Minibinder design against a DUF4142 domain-containing protein from Nonomuraea glycinis

Target sequence: MTIQRSHLVPLALAVAVLTAGCGEATTGAGTAASASPQAPADQVALSDQDRIWMKRIHQGYLAETRAGGLAERKGGTAAVKELGAKLVSAHTELDAELTQAAARLGVELPSALSGAQEKAGKALEGASREEFDRAFVTAIRKQHATALKETRTELKKGSSPEVKAMATSALAVLRHHLLLTKTALNKD

Starting binder sequence: MSEKEEEKRILKRIFEFLLEIRREENGDDSEEDEEVREDFKIALQNPSASPPNLVLFIILFFLA

The two are predicted to dock like this:
């Protein structure tokens, strides 16, 4: 089992760099100093759709990591705490890959959650012990459904192969989490 | 046919086989199974999708 974490490059871009500094011979840095090829940002055609998805899914990853952390602490059952831990782990990993790709592609990711995401997070923080588990499952189902829809749109309308590869991984993880929420309140 | 496309065909057959086993264990299709089938189809039809990403789908849905 291997999760596709980063692209070692759609290679068409390496040819475009032959004279400008792709060569190991021109810099003296050699291939030993750079173990993986890098795709120059101007050789990967980002669409507005790609940029929008990266920005929005980043906010989603941050919101879900926050919600998952709350569930680890405040979950009323082992099942809810464990679901929270899975959210933190998966969304942190997806976000790490996304953030590295955004830096290479020249996409500035928002550092803040949306107003709606902030309001939802505060509602979860303030939820009573008796209401937390239900509020949590309701909130993350809604957030994952939104993220799934946005990710399907990226796969259908996006242009960048690298961004679409990340969207493919995101689609699988988001679907899995959404399925887990269907039984989370039925378990102790 | 490329090696990547052959691997995708194999993974599609595995996915459909595992869905059929799940349907027989559950007694009928669920709304969840249909949603996952549609998402797998979207991923499968994407030229940027790689066999490891499709393996992720299968593992996460059937084994996790």
């Amino acid at each position: 089992m291997t999760i596709q974490r980063s692209h070692l490059v759609p290679l068409a871009l390496a040819v475009a760099v032959l004279t400008a500094g792709c060569g190991e011979a021109t810099t003296g840095a050699g291939t030993a100093a750079s173990a993986s090829p890098q795709a120059p940002a101007d050789q990967v055609a980002l669409s507005d759709q790609d940029r929008i998805w990266m920005k929005r899914i980043h906010q989603g990853y941050l919101a879900e990591t926050r919600a998952g952390g709350l569930a680890e602490r405040k979950g009323g059952t082992a099942a809810v705490k464990e679901l929270g831990a899975k959210l933190v782990s998966a969304h942190t990993e997806l976000d790490a890959e996304l953030t590295q790709a955004a830096a290479r592609l020249g996409v500035e990711l928002p550092s803040a959650l949306s107003g709606a995401q902030e309001k939802a997070g505060k509602a979860l923080e303030g939820a009573s012990r008796e209401e937390f588990d239900r509020a949590f499952v309701t909130a993350i189902r809604k957030q994952h459904a939104t993220a799934l829809k946005e990710t399907r749109t990226e796969l259908k309308k996006g242009s960048s192969p690298e961004v679409k590869a990340m969207a493919t991984s995101a689609l699988a993880v988001l679907r899995h989490h959404l399925l887990l929420t269907k039984t989370a309140l039925n378990k102790d | 046919m490329s090696e990547k496309e052959e691997e995708k065909r194999i993974l599609k057959r595995i996915f459909e086989f595992l869905l059929e086993i799940r349907r027989e264990e559950n007694g009928d299709d669920s709304e969840e199974d249909e949603e996952v089938r549609e998402d797998f189809k979207i991923a499968l039809q994407n030229p940027s999708a790689s066999p490891p990403n499709l393996v992720l789908f299968i593992i996460l849905f059937f084994l996790a």

The site lay mostly on the target's helices, spanning Leu148 to Lys182 and taking in Lys86 and Glu97. The starting binder, 64 residues long, could not be placed reliably on the target. All structures and binding effects here are computed estimates that only experiments could confirm. Each round mutated the best binder so far, called the reference.

Round 1. D39E lengthened an acidic side chain in the binder's helix 2, and N46H put a ring in the following loop. With the reference unplaced, neither old residue had known contacts. The pair was predicted to diminish binding and was dropped. The variant had no reliable placement either, leaving no structural explanation.

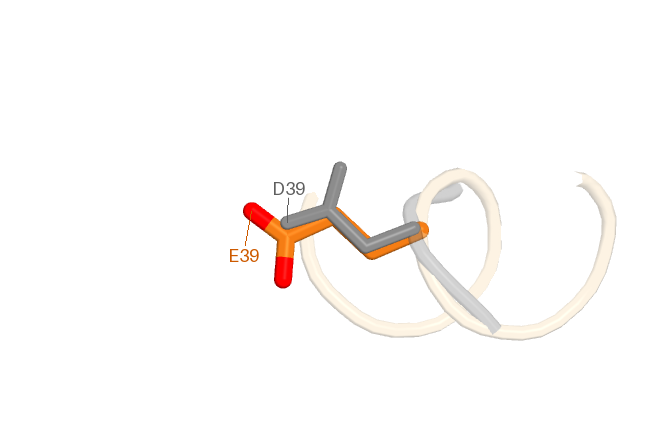
D39E, with no target residue near enough to draw; close-ups show old side chains in gray, new ones in orange and target residues in blue. Here and below, any dashes link polar atoms that lie close in one sampled model; a bond that most other predictions lack is treated as absent in the text.

Round 2. P52A, L56R, L60I and F61H changed helix 3, whose contacts were still undefined. The predicted effect was positive, and the variant became the reference. It now adopted a defined pose: Arg56 formed a salt bridge with target Glu97 and a hydrogen bond to Ser169, and Ile60 rested on target Ala172 and Val173. His61 grazed target Arg175 and His176, while Ala52 had no consistent partner. Polar groups may have given this greasy helix a preferred register, though no single mutation could be credited.

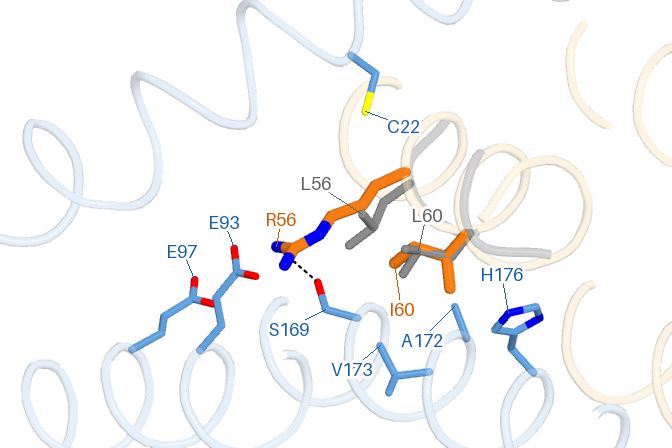
L60I and L56R, with target residues including Glu97, Ser169, Ala172 and Val173.

Round 3. E24M altered a helix 1 position without lasting contacts, while F57M and I60Y replaced residues lying against target Leu171 and Ala172, and Ala172 and Val173, respectively. Predicted binding was essentially unchanged, so the reference stayed. In a shifted pose, Met57 met target Thr168, Tyr60 met Ala172 and His176, and Met24 remained unengaged. Contacts seemed to have been traded without net gain.

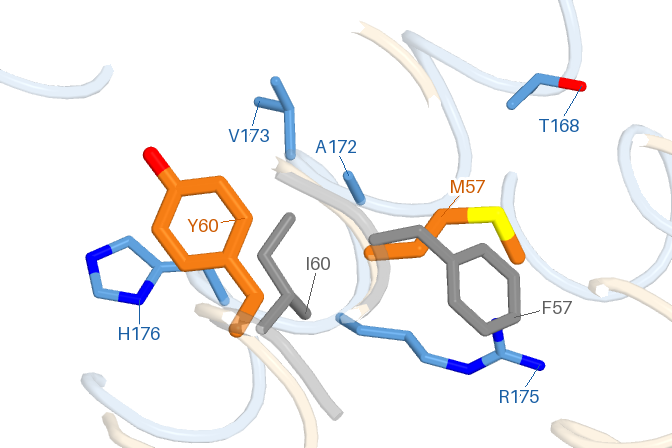
I60Y and F57M, with target Thr168, Ala172, Val173 and His176.

Round 4. S48A removed the hydroxyl from a binder loop residue that leaned on target Pro161. The predicted effect was neutral, and the mutation was not kept. Alanine held the same contact, suggesting that the hydroxyl added little. The pose moved, gaining hydrogen bonds from binder Asn46 and His61 but losing some packing from Ile42, Phe57 and Ile60.

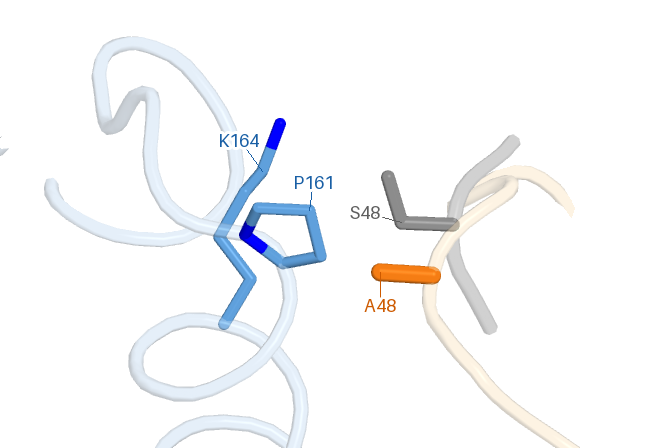
S48A, with target Pro161 and Lys164.

Round 5. R22K exchanged one positive side chain for another in helix 1, where Arg22 only brushed target Leu179. This was predicted to diminish binding and was discarded. The binder lost its defined pose, which so light a contact did not explain. Arginine's broader hydrogen-bonding group may have supported the binder's own fold.

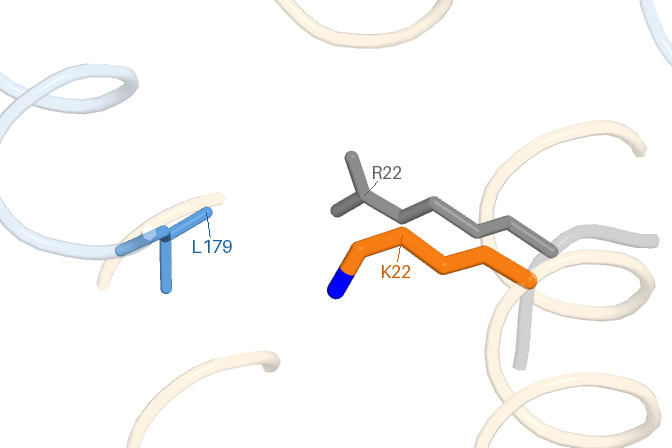
R22K, with target Leu179.

Round 6. R22Y put an aromatic ring at that same position, and E35K reversed a charge in helix 2. Glu35 had formed a salt bridge with target Arg175 and a backbone hydrogen bond to Arg152. The predicted effect was strongly negative, and both were dropped. No dependable pose remained. Lysine near two arginines would probably be repelled, but losing Arg22 had already been unfavorable by itself.

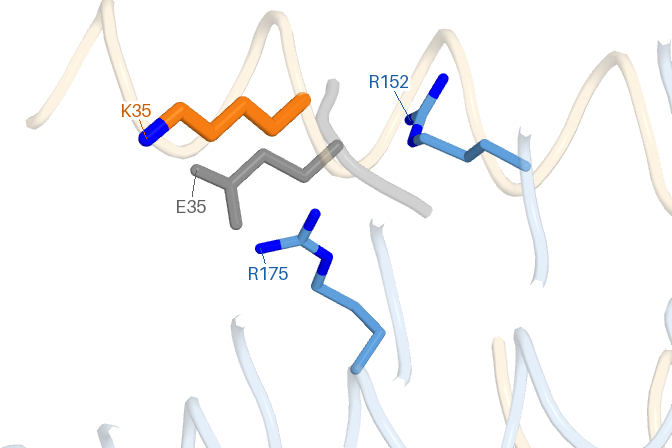
E35K, with target Arg152 and Arg175.

Round 7. E32K reversed the charge of a helix 2 residue that lay against target Leu179 and paired with Lys182. A64Y enlarged the binder's last residue, which skimmed target His176. Together they were predicted to diminish binding, and the reference stood. The variant could not be positioned with confidence. Repulsion from target Lys182 and crowding at the binder's tip were both plausible causes.

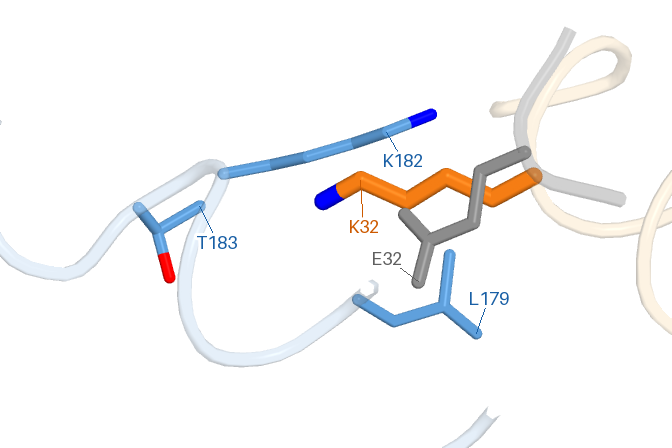
E32K, with target Leu179, Lys182 and Thr183.

Round 8. F17Y added a hydroxyl to a helix 1 ring that touched target Leu11, and A64G removed the methyl group near target His176. The pair was predicted to boost binding greatly and became the reference. Tyr17 had no persistent contact, Gly64 still only skimmed His176, and a shift in pose let binder Glu25 hydrogen-bond to target His7. These contacts hardly accounted for so large a gain, although a flexible terminus might have helped helix 3 settle.

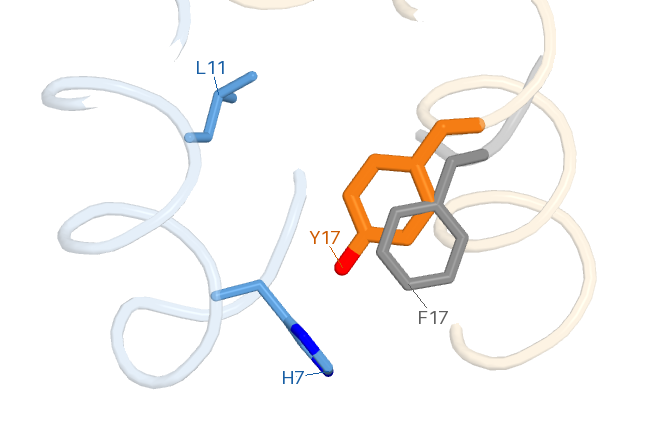
F17Y, with target His7 and Leu11.

Round 9. V36W placed a large ring in helix 2 where valine pressed on target Arg175, and G64N added a side chain near target His176. The predicted effect was sharply negative, so neither was retained. The pose became uncertain. Tryptophan may have crowded target Arg175, or position 64 may have needed to stay small.

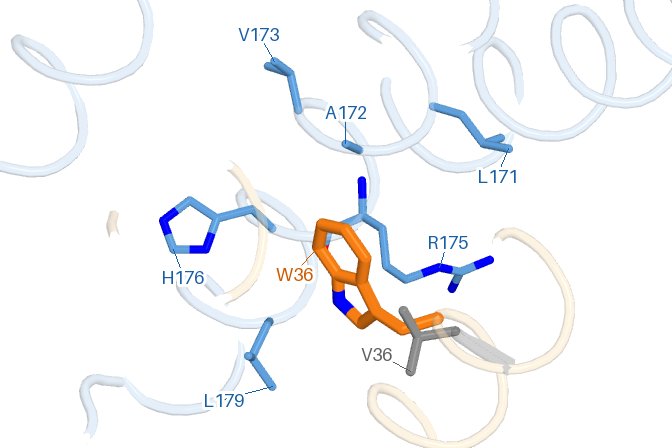
V36W, with target residues including Ala172, Arg175, His176 and Leu179.

Round 10. E35D and D39E changed the lengths of two acids that each formed salt bridges with target Arg152 and Arg175. A43V enlarged a residue just reaching target Thr168, and I59V trimmed one touching target Val15. Predicted binding held level, and the set was not adopted. Asp35 lost its bridges and Val59 its contact, but Glu39 kept both bridges, Val43 sat against Thr168, and binder Glu32 picked up Arg175. The acids apparently could cover for one another.

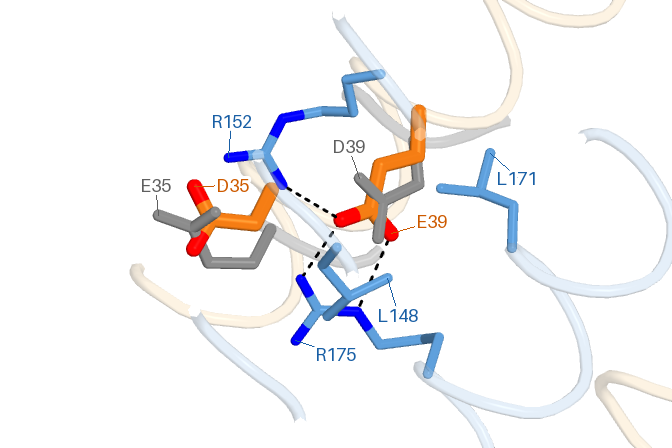
D39E and E35D, with target Leu148, Arg152, Leu171 and Arg175.

Round 11. N26D and S48A changed residues touching target Met1 and Pro161, respectively. R56K replaced the partner of target Glu97 and Ser169, and F57Y modified the ring lying over target Thr168, Leu171 and Ala172. The predicted effect was negligible, leaving the reference in place. The new residues kept these contacts, except that Lys56 let go of Ser169. Preserving the charge at 56 and the ring at 57 seemed sufficient.

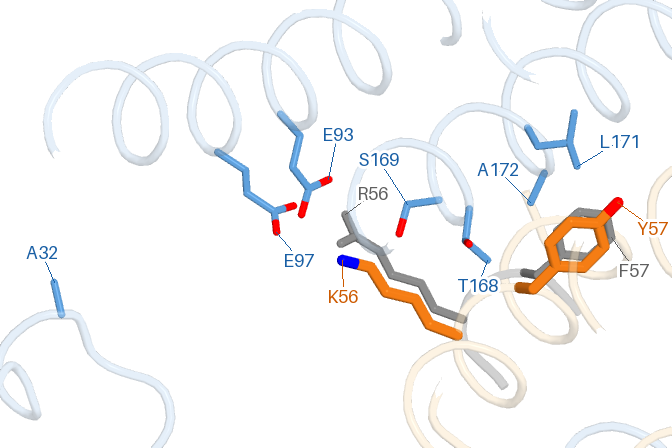
F57Y and R56K, with target residues including Glu97, Ser169, Leu171 and Ala172.

Round 12. L18S and I21N made two helix 1 residues polar; both had touched target Ile3, along with Leu11 and His7, respectively. D39S removed the acid bridging target Arg152 and Arg175, and I60V shortened the residue on target Ala172 and Val173. The set was predicted to diminish binding severely and was rejected. No credible pose survived. Charge pairing and hydrophobic surface were removed together, so the cause could not be isolated.

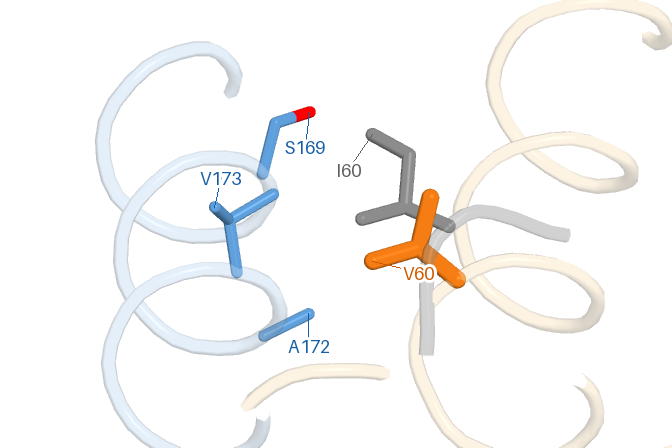
I60V, with target Ser169, Ala172 and Val173.

Round 13. L18I and E25L altered helix 1 residues that contacted target Ile3 and Leu11, and Gln4 and His7, respectively. R56L removed the charge facing target Glu97, and I60F enlarged the residue on target Ala172 and Val173. The predicted effect was heavily negative, and the reference was kept. The binder shifted, Ile18 and Leu25 disengaged, and Leu56 merely touched target Ser169. Phe60 kept its packing and added target His176. Since tyrosine had been tolerated at 60, the lost salt bridge and helix 1 contacts were likelier causes.

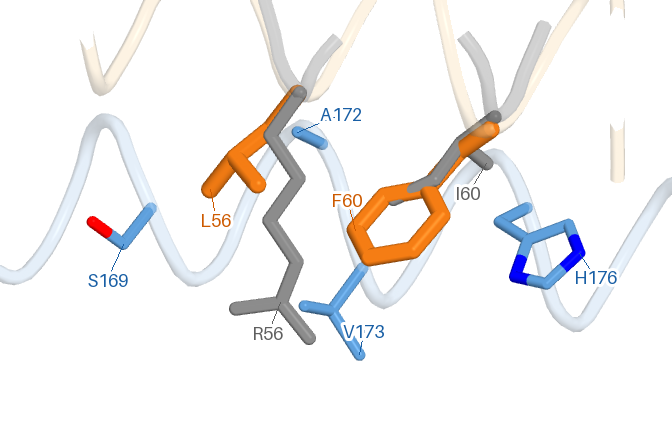
I60F and R56L, with target Ser169, Ala172, Val173 and His176.

Round 14. V36T swapped a methyl for a hydroxyl on the helix 2 residue pressing against target Arg175. It was predicted to boost binding and was carried forward. Thr36 touched Arg175 only lightly, while binder Glu32 gained a salt bridge to it and Glu25 lost its packing against target His7. A small polar neighbor may have suited this charged cluster better than a purely hydrophobic one.

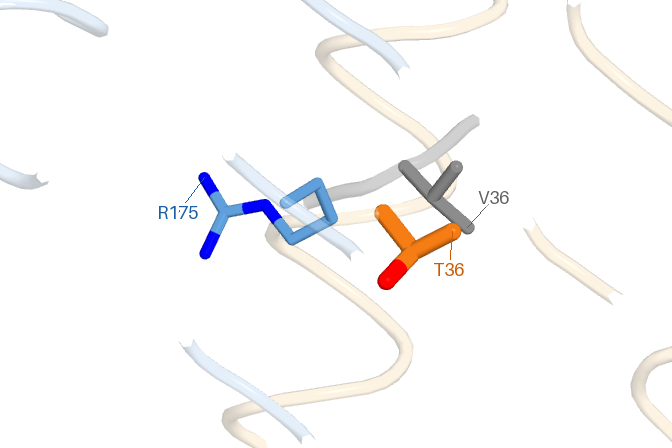
V36T, with target Arg175.

Round 15. E3I changed a residue near the binder's N-terminus with no regular target contact, and A43P changed one near the end of helix 2 that grazed target Thr168. The predicted effect was positive, giving a new reference. Ile3 stayed clear of the target, whereas Pro43 nestled against Thr168. Binder Asn46 gained a hydrogen bond to the backbone of target Leu155, although Glu35 and Glu38 lost contacts with target Arg152. Proline may have shaped the turn into the loop, but it was not tested alone.

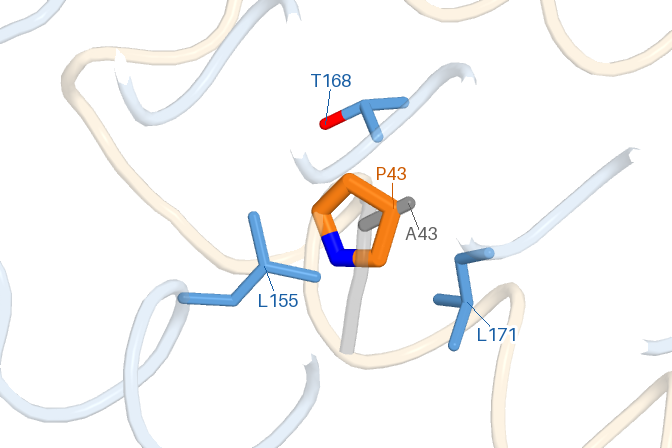
A43P, with target Leu155, Thr168 and Leu171.

Round 16. K12L made a helix 1 residue hydrophobic where lysine had no stable target partner. No real change in binding was predicted, and it was set aside. Leucine found no partner either, consistent with a position outside the interface.

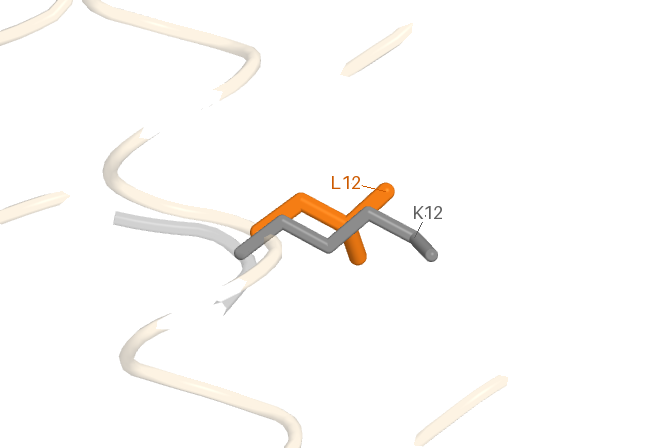
K12L, with no target residue within drawing range.

Round 17. I42L reshaped the helix 2 residue lying on target Arg152, Leu155 and Lys156. S48Q lengthened the loop residue, by now just touching target Lys164, and N53D charged a helix 3 residue next to target Ala165. The three were predicted to boost binding and entered the reference. Leu42 and Asp53 kept the same partners, while Gln48 lay against target Pro161 and hydrogen-bonded to Lys164 and the Ser159 backbone. The pose shifted, costing binder Asn46 its bond to target Leu155. Glutamine's reach, which serine and alanine lacked, was a plausible but unisolated source of the gain.

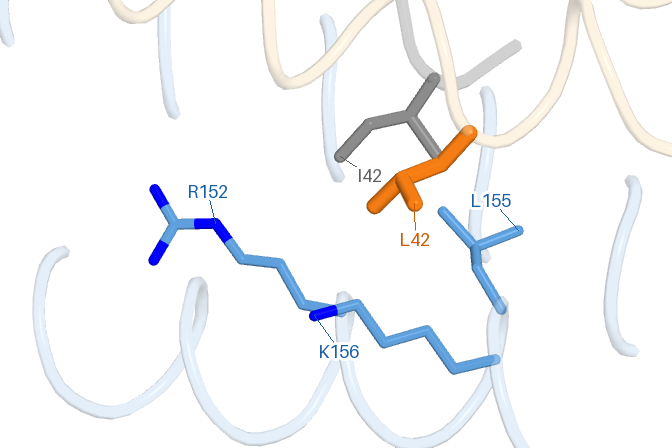
I42L, with target Arg152, Leu155 and Lys156.

Round 18. A49V enlarged a binder loop residue that had no sustained target contact. The predicted effect was positive, and the mutation was kept. Val49 lightly touched target Leu155, Lys164 and Thr168. Binder Pro43 added contacts with target Leu155 and Leu171, and Asn46 regained its hydrogen bond to the Leu155 backbone. The branched side chain probably helped seat the loop, since its own contacts were slight.

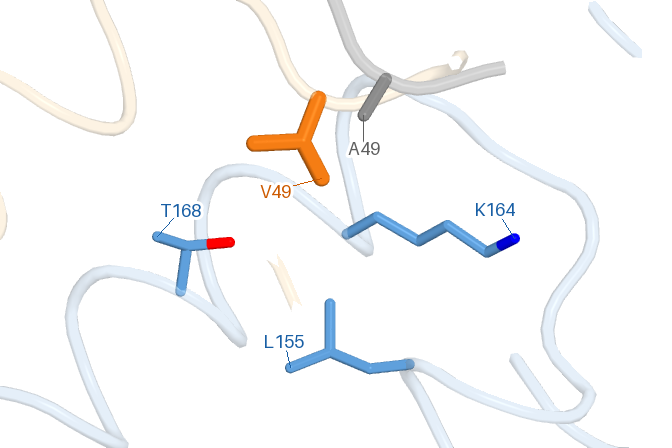
A49V, with target Leu155, Lys164 and Thr168.

The round 18 variant was the best overall, with a confidently modelled interface and predicted binding far above that of the start. It carried E3I, F17Y, V36T, I42L, A43P, S48Q, A49V, P52A, N53D, L56R, L60I, F61H and A64G.

Final binder sequence: MSIKEEEKRILKRIFEYLLEIRREENGDDSEEDEETREDFKLPLQNPQVSPADLVRFIIIHFLG

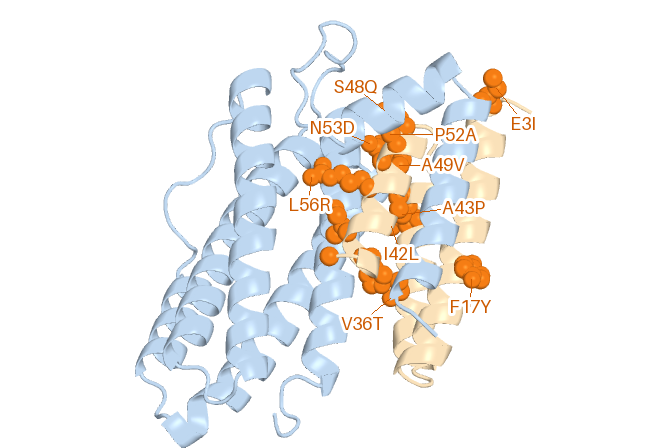
The final complex, with the target in pale blue, the binder in pale orange and side chains that differ from the start as orange spheres.

The predictions favored a binder that met the target's charges on both sides of a hydrophobic patch. Acids at binder positions 32, 35 and 39 paired with target Arg175, Asp39 also with Arg152, and Asp29 with Lys182, while a small polar residue suited position 36. On helix 3, position 56 favored arginine or lysine opposite target Glu97. Between these charges, binder Phe57 and Ile60 covered target Thr168, Leu171, Ala172 and Val173, and His61 hydrogen-bonded to the backbone around Ala172 and His176.

Around the loop, the predictions favored compact nonpolar residues at binder positions 42, 43 and 49 near target Leu155, with amides at 46 and 48 to reach the target backbone. They also favored keeping binder Arg22, and a terminal glycine, whose backbone finally hydrogen-bonded to target Lys86. Lysine at 22 was unfavorable on its own. On the weaker evidence of combined mutations, the changes to avoid were reversing or removing the helix 2 acids, losing the charge at 56, adding bulk at 36 or 64, and making positions 18 and 21 polar.